Nanobody variants against a HicB-like antitoxin domain protein

The target was a HicB-like antitoxin of toxin-antitoxin system domain-containing protein from Lactobacillaceae, possibly a single domain of it.

Target sequence: MKKPNVVSYPAIFDNQNNEGYYTVTFPDIPDTVSQGKTLEEAIHEAPDAIAIALPDYEKYPHSSDIQQIQAKNPDKIVRMVSVNMNAKM

Starting nanobody, numbered sequentially along the chain like the target: QVQLQESGGGLVQAGGSLRLSCAASGTTSNIYSMGWYRQAPGKEREFVATILPLGGANYADSVKGRFTISRDNAKNTVYLQMNSLKPEDTAVYYCAVKIILDSSTLESRRYWGQGTQVTVSS

Predicted structure:
């Protein structure tokens, strides 16, 4: 049985200037982006973007404080996104 | 296999503009993201911009407001419009694509172009 390897990162959900979709960015994983046509879809897809990005890193990035990220992005939705990296295998 | 061909590099004076293009060919049906990285002499390769099929994009802080990434999904081509160029933007610019190899495990692979030189003179 593999031990859990759950990682969590704040994600920023932005529908500004989008015509029917959200763009999802990760302040701690700058070369990663996700998307969804609705907020619900964007929330469901965000864990997969982390799972796709993290294997490229020798050492996982540090996870920022969600409250500090929200304070810098007052007009956007900020959520913690979690994924179990071992569940993808 | 995926092959990437960059074009549009060159020499330009500071304040000028260039537009880079990168066409993907071969097995392109599972392209997840397309993007640009750059590497200046003596430095590590750094992220510039990435874009997803619906147009969701992200940029390195150093290029926000000056560079715009776009893609043509029908042509499997990604573009980088570079405005207000600075000598610090001088680098080899690499196109990159990430392909999902297995949708259930999200195993992926990144493919790199050969690079195109951008030189910004002061």
């Amino acid at each position: 049985m593999k031990k859990p390897n759950v990682v969590s990162y704040p994600a920023i959900f932005d529908n500004q200037n989008n015509e029917g979709y959200y763009t999802v960015t990760f302040p701690d994983i700058p070369d990663t982006v996700s998307q969804g046509k609705t907020l619900e879809e964007a929330i469901h897809e965000a864990p997969d973007a982390i799972a796709i990005a993290l294997p490229d890193y020798e050492k996982y990035p540090h996870s920022s404080d969600i409250q500090q990220i929200q304070a810098k992005n007052p007009d956007k939705i900020v959520r913690m996104v979690s994924v179990n990296m071992n569940a993808k295998m | 296999q995926v092959q990437l061909q960059e074009s549009g590099g060159g020499l330009v004076q500071a304040g000028g503009s260039l537009r880079l293009s990168c066409a993907a060919s071969g097995t392109t049906s599972n392209i997840y993201s397309m993007g640009w990285y750059r590497q200046a002499p003596g430095k590590e390769r750094e992220f510039v911009a990435t874009i997803l099929p619906l147009g969701g994009a992200n940029y390195a802080d150093s290029v926000k407001g000056r560079f715009t990434i776009s893609r043509d999904n029908a042509k499997n081509t990604v573009y980088l419009q570079m405005n207000s160029l600075k000598p610090e933007d001088t680098a080899v610019y690499y196109c990159a694509v990430k392909i999902i190899l297995d949708s259930s495990t999200l195993e992926s692979r990144r493919y790199w172009g050969q690079g195109t030189q951008v030189t910004v003179s002061s």

All structures and binding effects described here were computed, and none was measured.

1. The variant with glutamine in place of Arg110, in the binder's CDR3, was predicted to preserve affinity. Arginine had formed a salt bridge with Asp56 on a target helix, whereas the shorter, uncharged glutamine made no lasting contact. Elsewhere, binder Asn58 gained a hydrogen bond to the backbone of target Thr32. That bond may have offset the loss, or the salt bridge may have contributed little. The starting design remained the current lead.

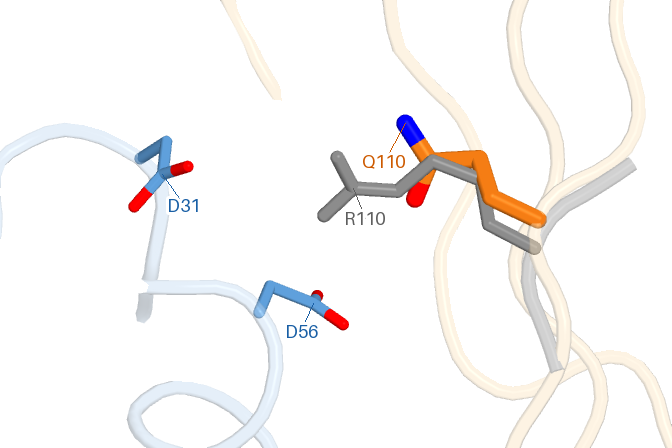
Glutamine in place of binder Arg110 near target Asp31 and Asp56, with the old side chain gray, the new one orange and target residues blue, as in all close-ups. Dashes in these pictures mark polar contacts in a single prediction; a bond that most other predictions lack is treated as absent in the text.

2. As far as modelled binding went, tyrosine in place of Asn58, in CDR2, was strongly detrimental. Asparagine had rested against target Thr25 and hydrogen-bonded to the backbone of Pro30, in a target loop. Tyrosine kept the Thr25 contact and reached Val33, but lost the hydrogen bond. The large ring was probably a poor fit where a compact amide had served. The mutation was dropped.

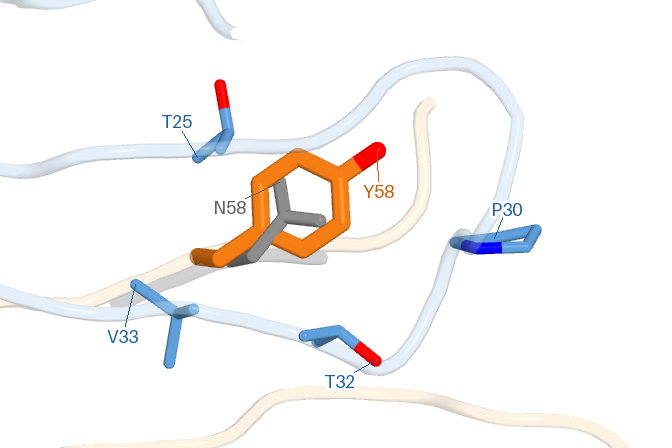
Tyrosine in place of binder Asn58, with target Thr25, Pro30, Thr32 and Val33.

3. With histidine in place of Asn58, the binder was expected to bind more loosely. Histidine retained the hydrogen bond to the target's Pro30 backbone and lay against Thr25, Pro30 and Val33, so keeping that bond was not enough. Together with the tyrosine result, this suggested that rings suited the site poorly, and that the smaller, hydrogen-bonding one did less harm. Asn58 stayed.

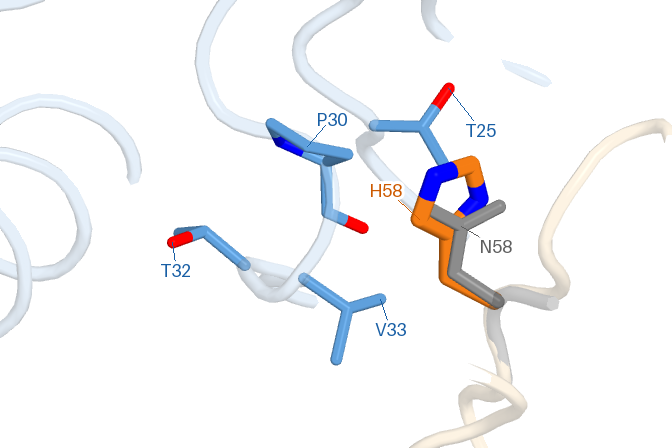
Histidine in place of binder Asn58, with target Thr25, Pro30, Thr32 and Val33.

4. Histidine in place of Arg110 came out as affinity-preserving in the prediction. The salt bridge to target Asp56 gave way to a faint contact, and binder framework residue Tyr37 lost its hydrogen bond to target Asp31. Two replacements had now removed the bridge at no clear cost, perhaps because binder Lys98 also paired with Asp56. The current lead was unchanged.

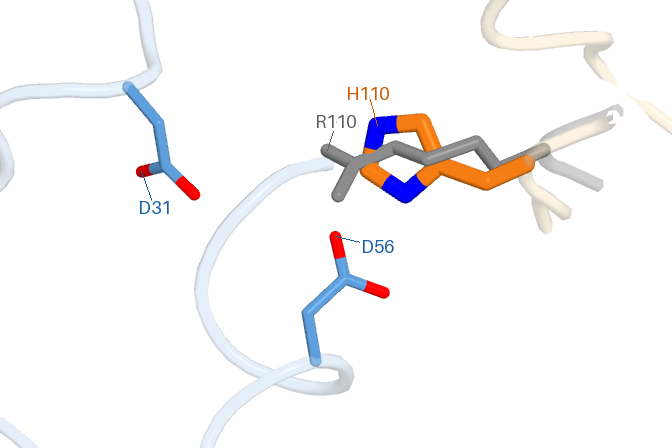
Histidine in place of binder Arg110, with target Asp31 and Asp56.

5. For predicted binding, isoleucine in place of Leu54, in CDR2, was neutral. Leucine had packed against target Gln35 and Lys37, and its backbone had hydrogen-bonded to Gln35. The beta-branched isoleucine kept only the packing on Gln35, which suggested that the other contacts were dispensable. It was not adopted.

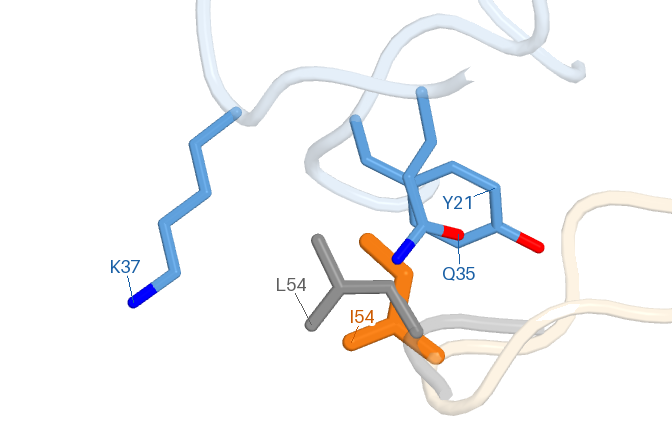
Isoleucine in place of binder Leu54, with target Tyr21, Gln35 and Lys37.

6. After alanine was put in place of Leu54, the binder was predicted to bind as before. Alanine only grazed target Gln35, giving up both the packing and the backbone hydrogen bond. Since most of the side chain could go without penalty, this position seemed to carry little of the interface. Leucine was retained.

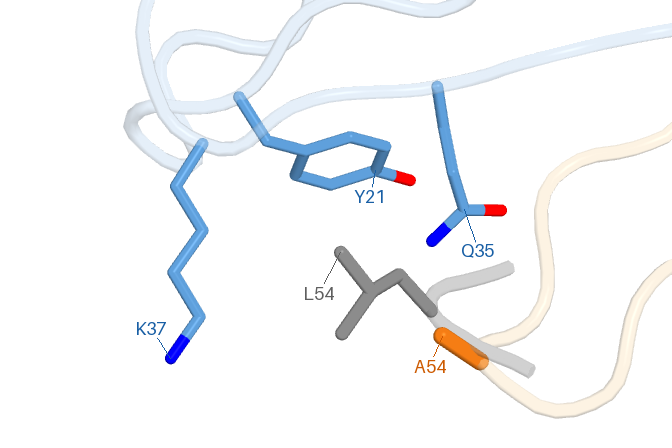
Alanine in place of binder Leu54, with target Tyr21, Gln35 and Lys37.

7. The variant with lysine in place of Leu54 was computed to maintain affinity. Lysine also made only marginal contact with target Gln35, while binder Arg110 added packing against target Asp56. Branched, small and charged replacements had all been tolerated, as might be expected at the edge of an interface. The starting design was still the current lead.

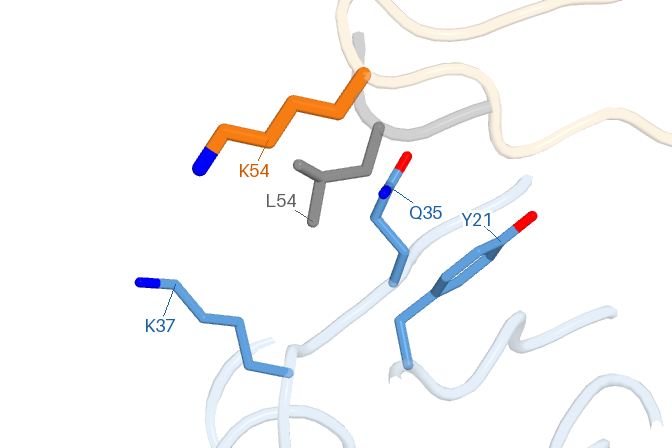
Lysine in place of binder Leu54, with target Tyr21, Gln35 and Lys37.

8. Valine in place of Ala57, in CDR2, was detrimental to predicted binding. Alanine had brushed target Thr23, Thr25 and Val33, and valine brushed just Thr23 and Val33. So small a change in contacts did not explain the result, though a beta-branched residue may have strained the binder's backbone next to Asn58. The mutation was discarded.

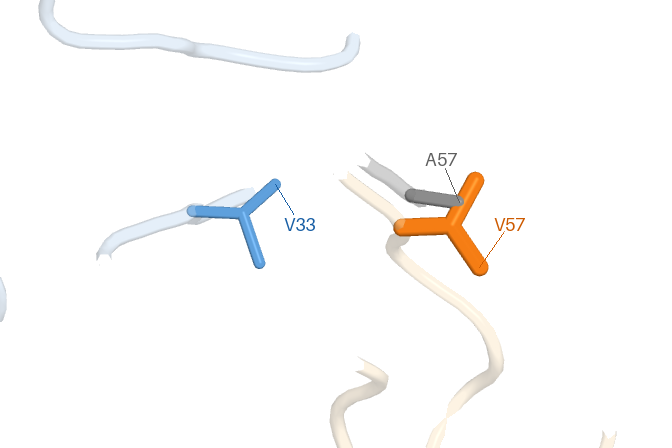
Valine in place of binder Ala57, with target Val33.

9. With tryptophan in place of Thr105, in CDR3, the model pointed to looser binding. Threonine had scarcely reached Lys88, near the end of the target chain, whereas the indole ring packed against it. The added contact did not account for the decline, and the bulk may have been hard for the loop to accommodate. Thr105 was kept.

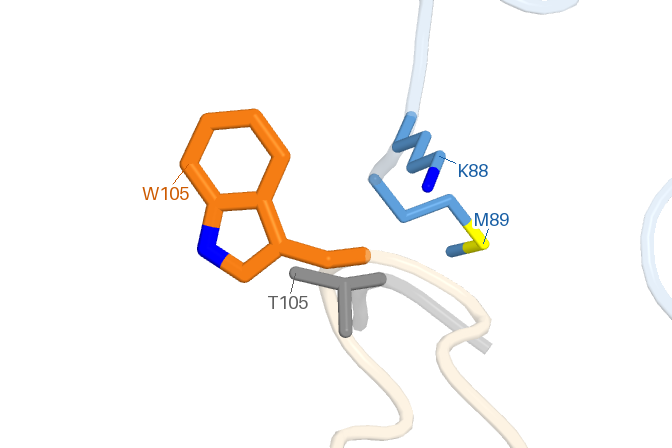
Tryptophan in place of binder Thr105, with target Lys88 and Met89.

10. The variant with asparagine in place of Leu52, in CDR2, and arginine in place of Lys98, in CDR3, was predicted to enhance affinity. Leucine had lain across target Val33, Ser34 and Gln35. Asparagine still packed on Gln35 and formed hydrogen bonds to it and to the Ser34 backbone, a plausible match for a polar stretch of strand. Arginine kept lysine's packing on target Ile52 and its salt bridge with Asp56, but lacked its hydrogen bond to the Ile52 backbone. Neither mutation was tested alone, so the gain belonged to the pair. This variant became the current lead.

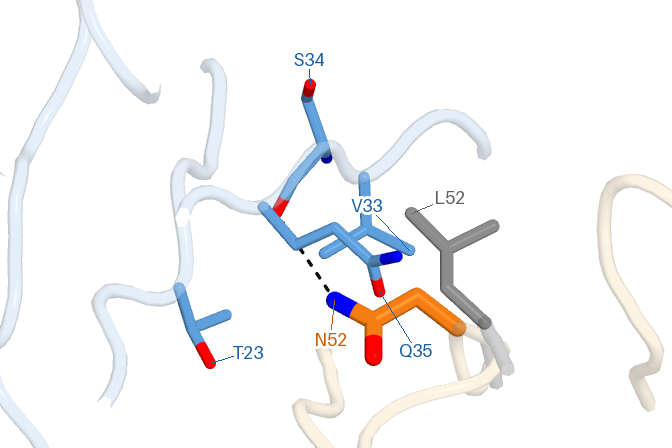
Asparagine in place of binder Leu52, one of the two mutations, with target Thr23, Val33, Ser34 and Gln35.

11. As far as computed binding went, phenylalanine in place of the new Asn52 was neutral. The hydrogen bonds to target Ser34 and Gln35 disappeared, and the ring lay against Thr32, Val33 and Gln35. Packing apparently could stand in for polar bonds here, which cautioned against crediting those bonds for the previous gain. Asparagine stayed in the current lead.

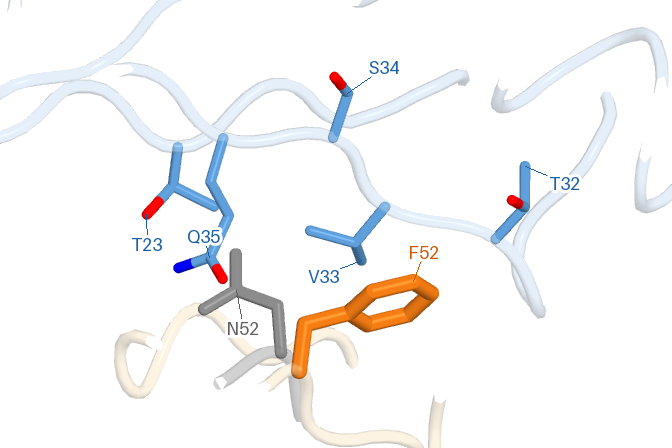
Phenylalanine in place of binder Asn52, with target Thr23, Thr32, Val33, Ser34 and Gln35.

12. After tyrosine was put in place of Thr105, the binder was expected to bind less tightly. Threonine had skimmed target Lys88 and Met89, but tyrosine settled against Asp48 and Ile52 on the target helix in an altered pose. Binder Tyr32 and Leu106 both lost their packing on Ile52. New links, a hydrogen bond from Tyr32 to the target's Val33 backbone and a salt bridge from binder Arg110 to target Asp31, apparently did not compensate. As with tryptophan, a large ring seemed unsuited to this position, and the mutation was dropped.

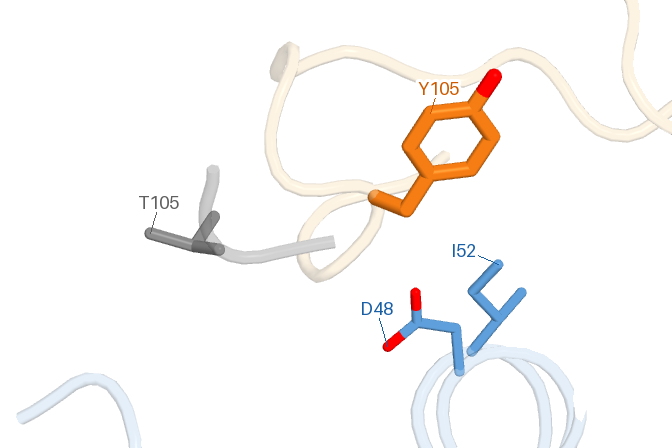
Tyrosine in place of binder Thr105, with target Asp48 and Ile52 and the old binder overlaid on the new pose.

13. Aspartate in place of Pro53, in CDR2, was modelled as affinity-enhancing. Proline had only grazed target Gln35, and aspartate made no persistent target contact. Elsewhere, binder Arg110 gained a salt bridge with target Asp31, while binder Asn52 stopped packing on Gln35. The contacts gave no direct explanation, although removing the rigid proline may have let the binder settle differently. Asp53 was carried into the current lead.

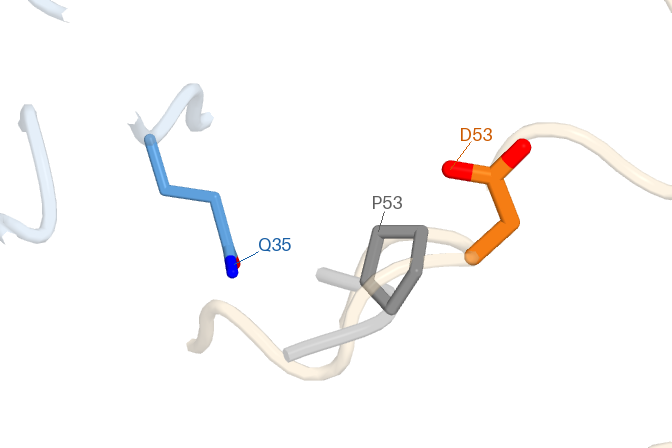
Aspartate in place of binder Pro53, with target Gln35.

14. For predicted binding, serine in place of Thr105 made no appreciable difference. Threonine had lightly touched target Lys88, and serine lightly touched Lys88 and Met89. Tolerance of serine, after two unfavorable aromatics, supported the inference that small size mattered here. The current lead kept threonine.

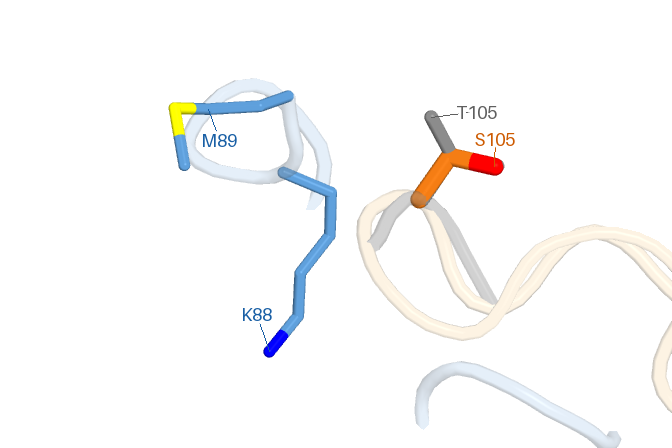
Serine in place of binder Thr105, with target Lys88 and Met89.

15. With alanine in place of Gly56, in CDR2, the binder was predicted to bind more tightly. Glycine had offered only a backbone hydrogen bond to target Gln35. Alanine preserved it and added packing against Val33 and Gln35. The methyl group probably filled a small gap, and may also have stiffened the loop. This variant became the current lead.

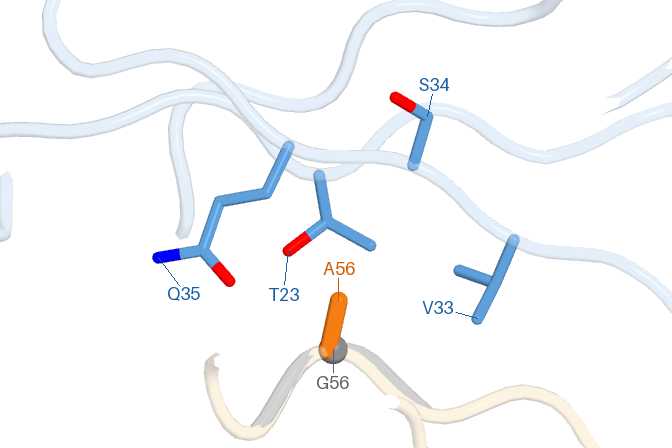
Alanine in place of binder Gly56, with target Thr23, Val33, Ser34 and Gln35.

16. The variant with arginine in place of Ser103, in CDR3, was predicted to leave affinity about the same. Neither side chain held a contact with the target, so the added charge presumably faced solvent. Binder Ile100 lost its packing on target Ile52 without an evident penalty. The mutation was not kept.

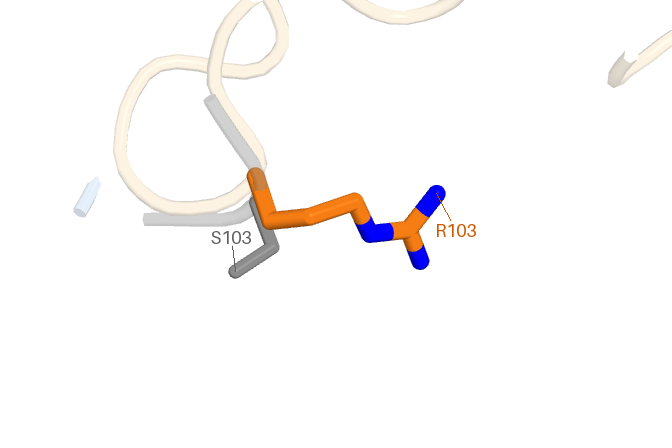
Arginine in place of binder Ser103, with no target residue near enough to be drawn.

The best design was variant 15, which carried Asn52, Asp53, Ala56 and Arg98. It was predicted to bind far better than the starting nanobody, and its interface was modelled with confidence.

Final sequence: QVQLQESGGGLVQAGGSLRLSCAASGTTSNIYSMGWYRQAPGKEREFVATINDLGAANYADSVKGRFTISRDNAKNTVYLQMNSLKPEDTAVYYCAVRIILDSSTLESRRYWGQGTQVTVSS

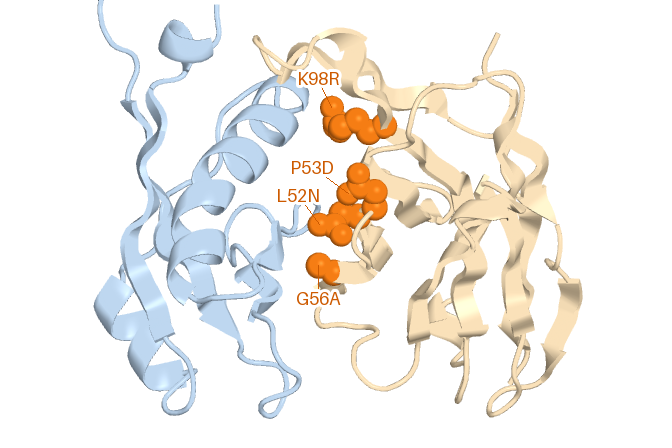
The whole final complex, with the target pale blue, the binder pale orange and the side chains that differ from the start shown as orange spheres.

The predictions favored a binder that covered two patches of this target. On the helix, target Ile52 was surrounded by binder Tyr32, Arg98, Ile100 and Leu106, with Leu106 also against target Asp48. Arg98 formed a salt bridge with target Asp56 and, in the final model, a hydrogen bond to the Ile52 backbone. Hydrophobic side chains beside a positive charge appeared to suit this patch. Binder Arg110 paired with target Asp31 and Asp56, although it had been replaceable in the starting design.

Along the target's loop and strand from Pro30 to Gln35, binder Tyr37, Phe47 and Thr50 gathered around Asp31, though these were never varied. The predictions favored compact residues in CDR2: asparagine at 58 to bond with the target's Pro30 backbone, alanine over glycine at 56 to meet target Val33 and Gln35, and alanine over valine at 57. They also preferred aspartate to proline at 53, apparently for indirect reasons. Binder position 52 accepted an amide or an aromatic ring, and positions 54 and 103 tolerated every change tried. The changes to avoid were rings at 58, valine at 57 and large aromatics at 105, where a small hydroxyl-bearing side chain was enough.